Designing a minibinder against LptC

The target is the LPS export ABC transporter periplasmic protein LptC from Mucilaginibacter.

Target sequence: MKPLLFLSVFALILFGCNHGTKHAEANLDELTNHLKPGKHNYLAVFEKDSAKLTLDIGTYGKISGQMSVKYSDTSTVERQATDGTLMKAEFKGDTLRADYSFSSGPSGQNKYVNPVAFLHKGDTLIMGYGRVLNYLGRNYFDPATPIGFEKSKFRFVPVK

Starting binder: MIAVSPEPSDDKDKYKVNVSVDDDDVDIFVDKFKRDKGKYEVKLDNGVTVTVSKRGGFFHIFIKKDNKDYLFIFPESALSS

A model of the two together, with the target as the first chain:
Amino acid sequence: MKPLLFLSVFALILFGCNHGTKHAEANLDELTNHLKPGKHNYLAVFEKDSAKLTLDIGTYGKISGQMSVKYSDTSTVERQATDGTLMKAEFKGDTLRADYSFSSGPSGQNKYVNPVAFLHKGDTLIMGYGRVLNYLGRNYFDPATPIGFEKSKFRFVPVK
Amino acid sequence: MIAVSPEPSDDKDKYKVNVSVDDDDVDIFVDKFKRDKGKYEVKLDNGVTVTVSKRGGFFHIFIKKDNKDYLFIFPESALSS
Repeated sequence: MKPLLFLSVFALILFGCNHGTKHAEANLDELTNHLKPGKHNYLAVFEKDSAKLTLDIGTYGKISGQMSVKYSDTSTVERQATDGTLMKAEFKGDTLRADYSFSSGPSGQNKYVNPVAFLHKGDTLIMGYGRVLNYLGRNYFDPATPIGFEKSKFRFVPVK
Repeated sequence: MIAVSPEPSDDKDKYKVNVSVDDDDVDIFVDKFKRDKGKYEVKLDNGVTVTVSKRGGFFHIFIKKDNKDYLFIFPESALSS
């Protein structure tokens, strides 16, 4: 009976699952969507491309961050830096949402803001995708459509 | 209003992106396996220009409308289906 295995895992968490976990004091049977205060560094690798994500969680719960992408492929006609900051970062459920502010163009004079979302699953952040609207000069995820994570290969794994 | 939507493609060899501008829309199909280092440019019936380019694991969707530029980025893996 397959559902009974999930119930057993639930009971094991409470009965003294003692496998040397360092976070037994945080076992509330409900995954938190928030990271502890401090600096959290992540790396995502997809084929030969990589992205770095840094989150800084303040003691008051403010979230700031930076994301950069290293391109291994020189297939584009114009080399543009994909290096920017996460603005208005907050968790909504398990999902970290932010505005990704970055520059592009030959001299970096063009500024753009795109919505980004990261599903916090286990200790990883999975970059989401969805329908994006532009209204009154602002880009945002269409609230009428879900953000997808299941096909994303940009999974951000913690690094030191 | 501009809307950019990565969508599942029925063609396993192509990515699909829907772009809508002021009730005029287009499906843009990008070949997964052909290394095209240039830009894909599409002009909508309303005169709006849409440029799709690939840059290291991301699609850049550039739209020129009413003398303004809009840039949308999507992870390439998001367009796989």

All structures and outcomes here are computed predictions, not measurements.

1. Problem: The binder's Arg55 rests on target Tyr71, Phe62 grazes target Tyr112, and Ile73 packs against target Tyr100, Phe102 and Asn114. Would Arg55 to Leu, Phe62 to Val and Ile73 to Thr make predicted binding worse or better?

Solution: Far worse, so the starting design remains the current lead. Leu55 keeps its contact, but Val62 loses touch, and Thr73 gives up the aromatic packing and a backbone hydrogen bond to target Asn114. Short, polar threonine is the likeliest cause, though it is not tested alone.

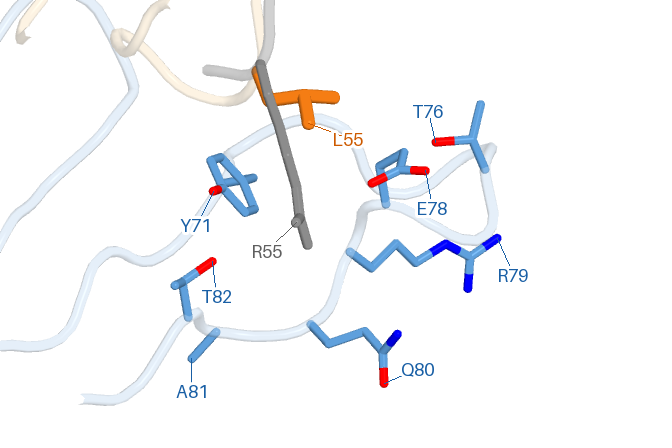
Arg55 to Leu near target Tyr71, Glu78 and Arg79, with the old side chain gray, the new one orange and target residues blue. These views use one predicted model apiece and draw its polar contacts as dashes; only those that persist from model to model count as bonds in the text.

2. Problem: In the binder's first strand, Ile2 hydrogen-bonds backbone to backbone with target Asn134, and Ser5 touches target Arg131. Can we combine Ile2 to Asn, Ser5 to Tyr and Ile73 to Thr without losing predicted binding?

Solution: No, predicted binding drops sharply. No reliable pose emerges, so the blame cannot be apportioned.

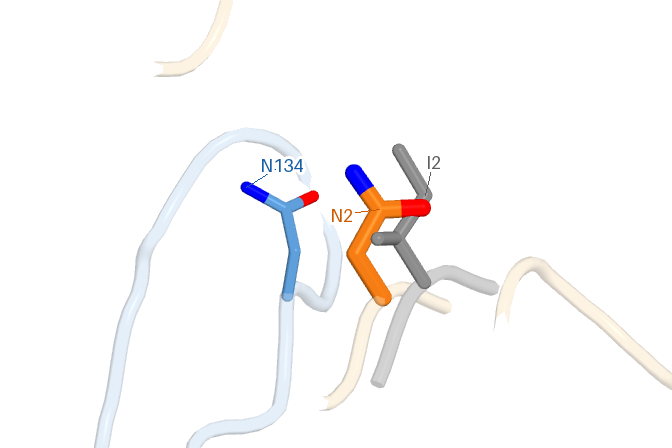
Ile2 to Asn beside target Asn134.

3. Problem: The binder's Tyr70, Phe74 and Ala78 touch target Asn134, Val132 and Tyr129, respectively. Do Tyr70 to Met, Phe74 to Val and Ala78 to Phe leave predicted binding better or worse than the current lead's?

Solution: Neither; it looks about equal, and the lead stands. Met70 keeps its contact and Val74 loses touch. Phe78 pairs its backbone with target Lys151, while binder Glu76 gains a salt bridge to target Lys153. Gains and losses may cancel.

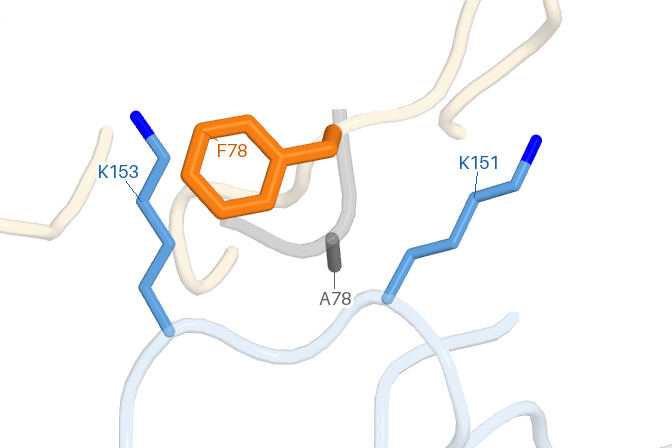
Ala78 to Phe near target Lys151 and Lys153, with the old binder laid onto the new pose.

4. Problem: Return to the binder's Ile2, paired with target Asn134. Explain what Ile2 to Ala alone does to modelled binding.

Solution: It severely impairs modelled binding, leaving no trustworthy pose. Alanine can make the same backbone bond, so the side chain seems to matter indirectly. Beta-branched isoleucine favors a strand more than alanine or asparagine does, and may hold this edge in shape.

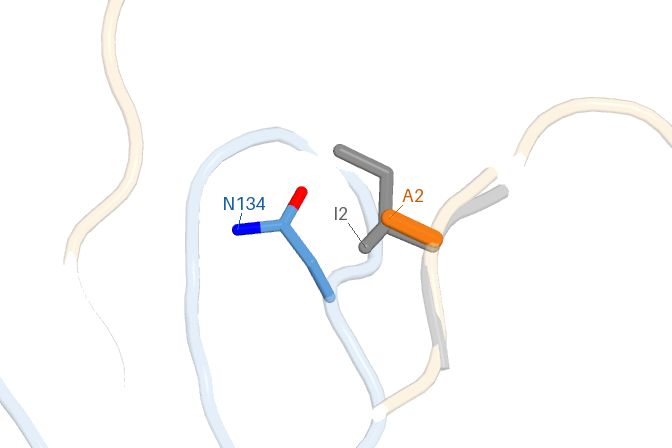
Ile2 to Ala beside target Asn134.

5. Problem: The binder's Arg55 lies on target Tyr71, Gly57's backbone bonds to target Asp49, and Ser81 brushes target Lys151. Classify Arg55 to Phe, Gly57 to Tyr and Ser81 to Trp together as enhancing, reducing or neutral for predicted affinity.

Solution: Neutral in the prediction, so none is kept. Phe55 adds target Val77 and Arg79, Tyr57 reaches target Phe46, Lys153 and Phe154, and Trp81 hardly engages. Losses elsewhere, including binder Ile73's contact with target Tyr100, may offset the added packing.

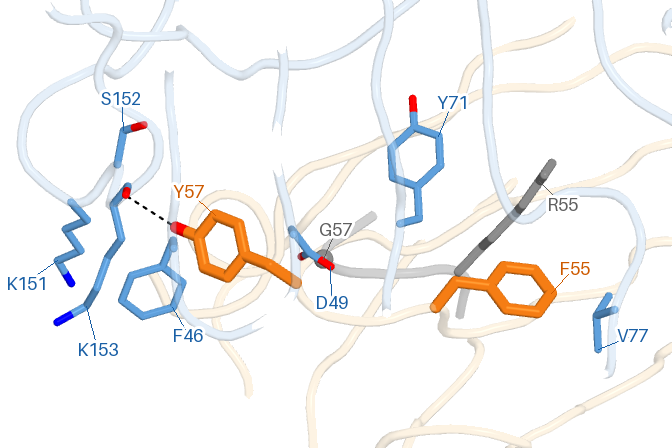
Arg55 to Phe and Gly57 to Tyr near target Phe46, Asp49, Tyr71 and Lys153.

6. Problem: The binder's Ala3 skims target residues 131 to 133, Lys37 touches target Ser75, and His60 grazes target Tyr71. Would Ala3 to Gly, Lys37 to Asn and His60 to Ser weaken or strengthen predicted binding?

Solution: Predicted binding weakens. Gly3 still skims the target, but Asn37 and Ser60 lose contact, and binder Ile73 packs less fully. Flexible glycine could loosen the first strand, although its effect is not isolated.

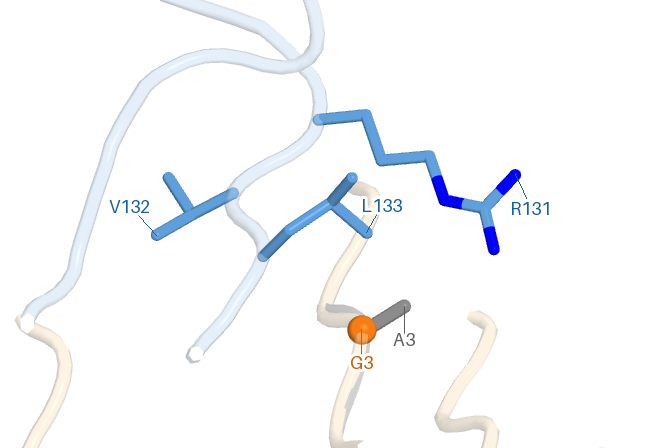
Ala3 to Gly beside target Arg131, Val132 and Leu133.

7. Problem: The binder's Phe72, in strand 7, packs against target Val132, Asn134 and Asn139. Can we order Phe72 to Leu and expect binding to hold?

Solution: No, binding is expected to drop. Leu72 no longer reaches target Asn134, and neighboring Ile73 stops packing on target Tyr100 and Asn114. The broad ring probably seats this strand better than a smaller hydrophobe can.

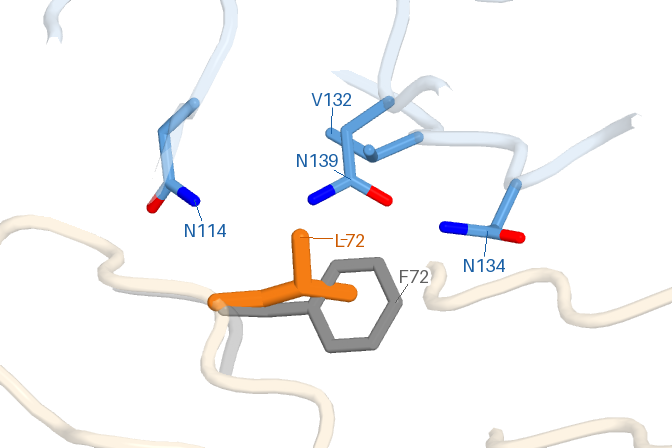
Phe72 to Leu among target Val132, Asn134 and Asn139.

8. Problem: The binder's Ser5 touches target Arg131, while in its tail Ser77 hydrogen-bonds to target Lys153's backbone and Ala78 touches target Tyr129. Do Ser5 to Glu, Ser77 to Ile and Ala78 to Glu leave predicted binding better or worse?

Solution: Better, and this variant becomes the current lead. Glu5 forms a salt bridge with target Arg131, Ile77 packs on target Tyr129 and Lys151, and Glu78 pairs its backbone with that lysine. Binder Glu76 gains a backbone bond and a salt bridge to target Lys153. Acidic side chains plausibly suit this basic surface, but the substitutions share the credit.

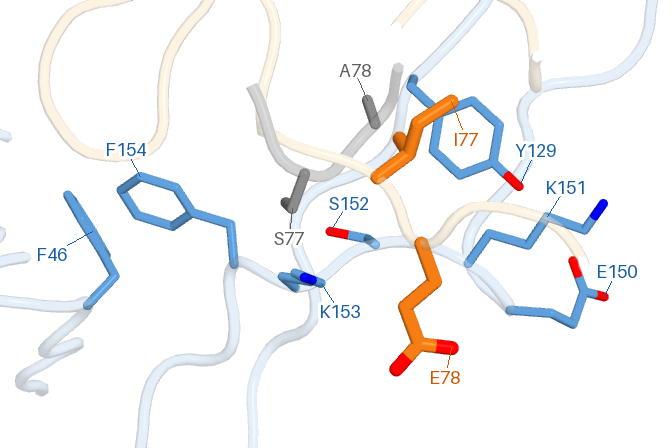
Ser77 to Ile and Ala78 to Glu near target Tyr129, Lys151 and Lys153.

9. Problem: The binder's Lys32 sits near the like charge of target Lys153, Phe58 packs on target Val69, Met127 and Phe154, and Ile73 on target Tyr100 and Phe102. Explain what Lys32 to Glu, Phe58 to Ala and Ile73 to Leu do to computed binding.

Solution: They enhance computed binding and carry forward. Glu32 and Ala58 make no lasting contact, Leu73 preserves isoleucine's contacts, and binder Leu71 gains a backbone bond to target Asn139. Relief of charge repulsion may contribute, and Phe58's packing appears dispensable in this combination.

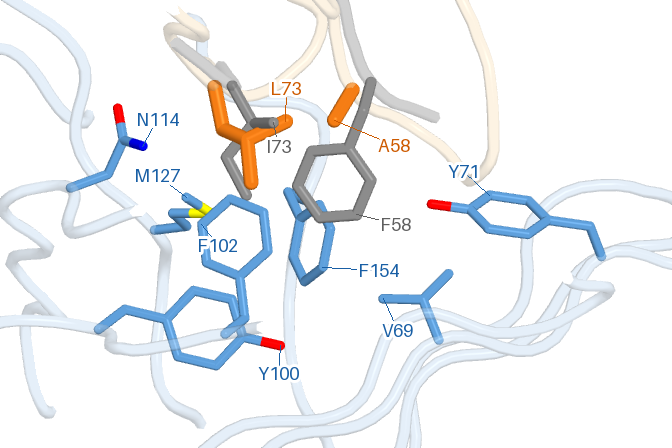
Ile73 to Leu and Phe58 to Ala near target Val69, Tyr100, Phe102 and Phe154.

10. Problem: The binder's Leu71 packs on target Phe102 and Tyr112, with backbone bonds to target Asn114 and Asn139. Is Leu71 to Phe predicted to be affinity-enhancing, affinity-reducing or neutral?

Solution: Neutral by prediction, so leucine stays. The ring keeps those contacts and adds target Arg79 and Gln80, while binder Phe72 slips off target Asn134. Either hydrophobe seems sufficient.

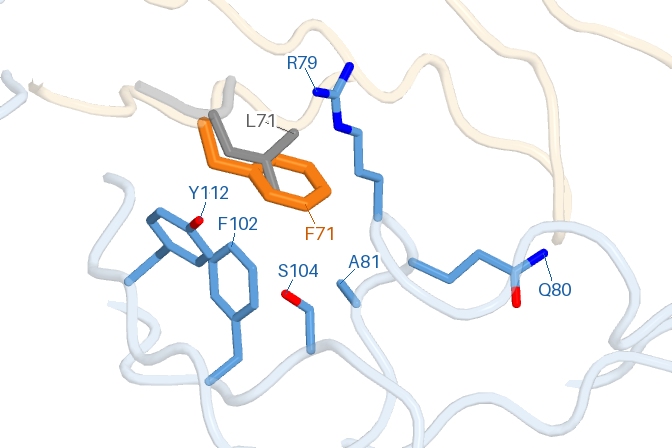
Leu71 to Phe among target Arg79, Gln80, Phe102 and Tyr112.

11. Problem: The binder's Leu73 lies against target Tyr100 and Phe102, its backbone bonded to target Asn114. Would Leu73 to Lys make modelled binding worse or better?

Solution: Neither, and the lead is unchanged. Lys73 loses target Tyr100 but keeps Phe102 and the backbone bond, and hydrogen-bonds to target Thr82. Its long hydrocarbon stem can probably stand in for leucine, as short threonine may not.

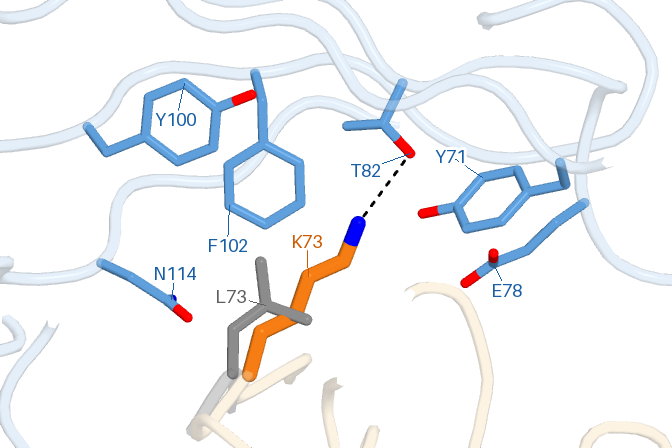
Leu73 to Lys near target Thr82, Tyr100, Phe102 and Asn114.

12. Problem: The binder's Asp31, in strand 3, has no persistent contact with the target. Can we order Asp31 to Pro without worrying about predicted binding?

Solution: Yes, binding is predicted to improve, giving a new current lead. Pro31 makes no persistent contact either, so the contacts do not explain the gain. Proline might restrain the binder's own backbone.

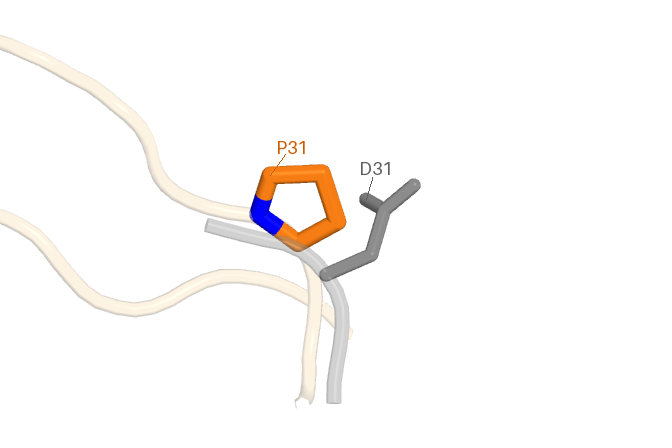
Asp31 to Pro, with no target residue close enough to be drawn.

13. Problem: The binder's Arg35 is near the like charge of target Lys48, Lys37 now has no stable contact, and Phe74 packs on target Tyr129 and Val132. Do Arg35 to Pro, Lys37 to Asp and Phe74 to Lys leave predicted binding better or worse?

Solution: Worse, so they are dropped. Pro35 and Asp37 do not engage. Lys74 keeps target Val132 and bonds to target Gly130's backbone, but loses Tyr129, and binder residues 71 to 73 also shed contacts. A charge may suit this patch poorly, though the loop substitutions could also be responsible.

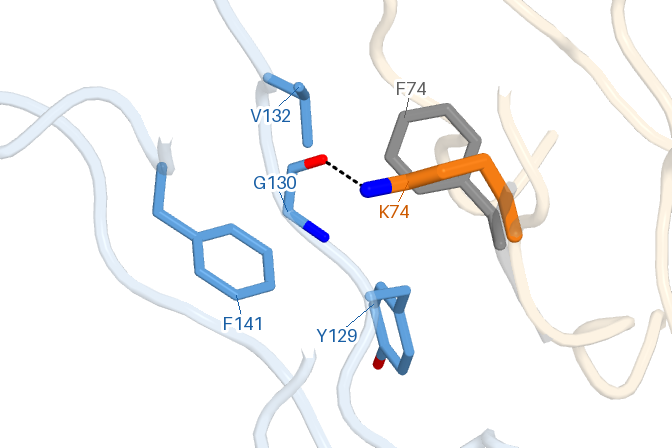
Phe74 to Lys near target Tyr129, Gly130 and Val132.

14. Problem: In the current lead, Phe72 still covers target Val132, Asn134 and Asn139. Explain what Phe72 to Asn does to predicted binding.

Solution: It greatly impairs predicted binding. The pose shifts, Asn72 moves to target Tyr112 and Asn114, and binder Leu71 loses its aromatic partners. With round 7, this suggests that size and hydrophobicity both help anchor the strand.

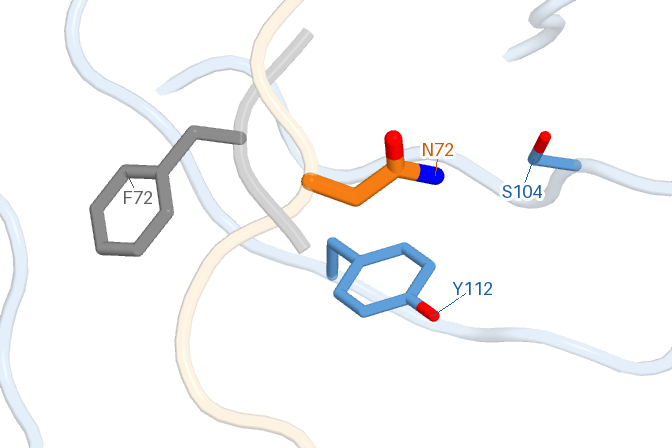
Phe72 to Asn near target Ser104 and Tyr112, with the old binder laid onto the new pose.

15. Problem: The binder's Asn18, in strand 2, just brushes target Arg131. Classify Asn18 to Ser as enhancing, reducing or neutral for computed affinity.

Solution: Neutral as computed, and it is not adopted. Ser18 loses a contact that was probably too marginal to matter.

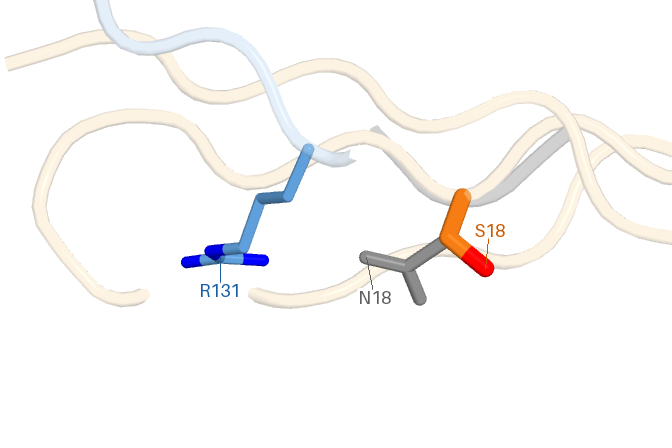
Asn18 to Ser near target Arg131.

16. Problem: The binder's Val4 pairs its backbone with target Val132, Arg35 lies near target Lys48, and Pro75 nestles against target Met127, Gly128, Tyr129, Ser152 and Phe154. Would Val4 to Gln, Arg35 to Gln and Pro75 to Ile make predicted binding worse or better?

Solution: Far worse, with no dependable pose. Losing strand-favoring valine or compact proline could each explain it, but the substitutions cannot be separated.

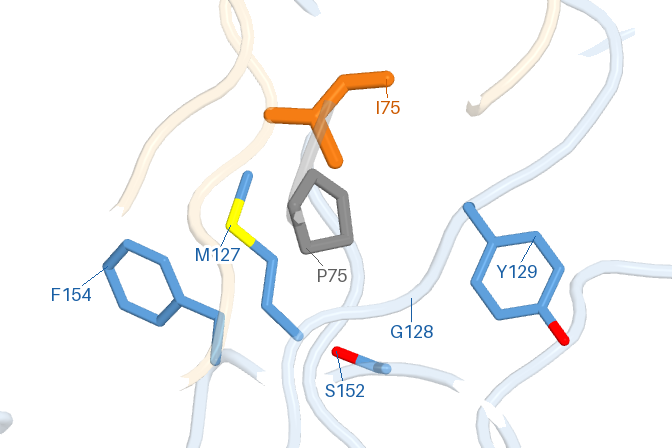
Pro75 to Ile near target Met127, Tyr129 and Phe154, with the variant laid onto the earlier design's pose.

The best design overall comes from round 12 and also carries the substitutions of rounds 8 and 9. It is predicted to bind far better than the start, with a confidently modelled interface.

Final binder: MIAVEPEPSDDKDKYKVNVSVDDDDVDIFVPEFKRDKGKYEVKLDNGVTVTVSKRGGAFHIFIKKDNKDYLFLFPEIELSS

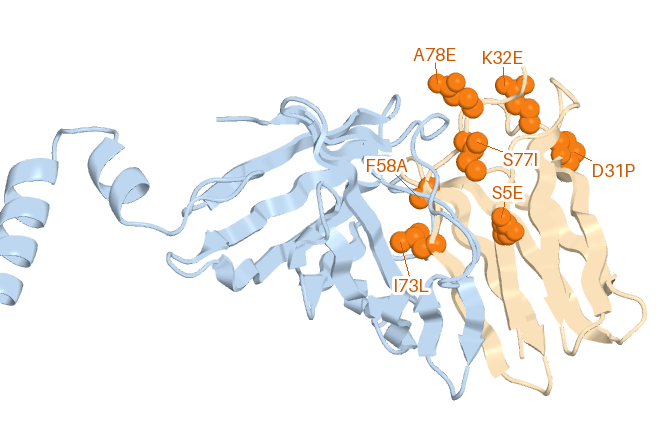
The whole final complex, with the target pale blue, the binder pale orange and side chains that differ from the start as orange spheres.

What does this target want? The predictions favor a binder strand paired with target Val132 and Asn134, with beta-branched Ile2 and probably Val4. They favor a largely hydrophobic strand 7: leucine or phenylalanine at 71 and a sizeable aliphatic stretch at 73 against the target's aromatic rings, and phenylalanine at 72 over target Val132. The best design also keeps Phe74 by target Tyr129 and Pro75 against target Met127 and Phe154, though neither is tested alone.

Around that core, the predictions favor acidic binder residues at 5, 76 and 78 near target Arg131, Lys153 and Lys151, along with hydrophobic Ile77 and removal of Lys32's positive charge, all judged in combinations. Pro31 is favored for reasons the contacts leave open. Avoid alanine at binder position 2 and smaller or polar residues at 72, be wary of threonine at 73, and do not expect extra aromatic bulk alone to raise predicted affinity.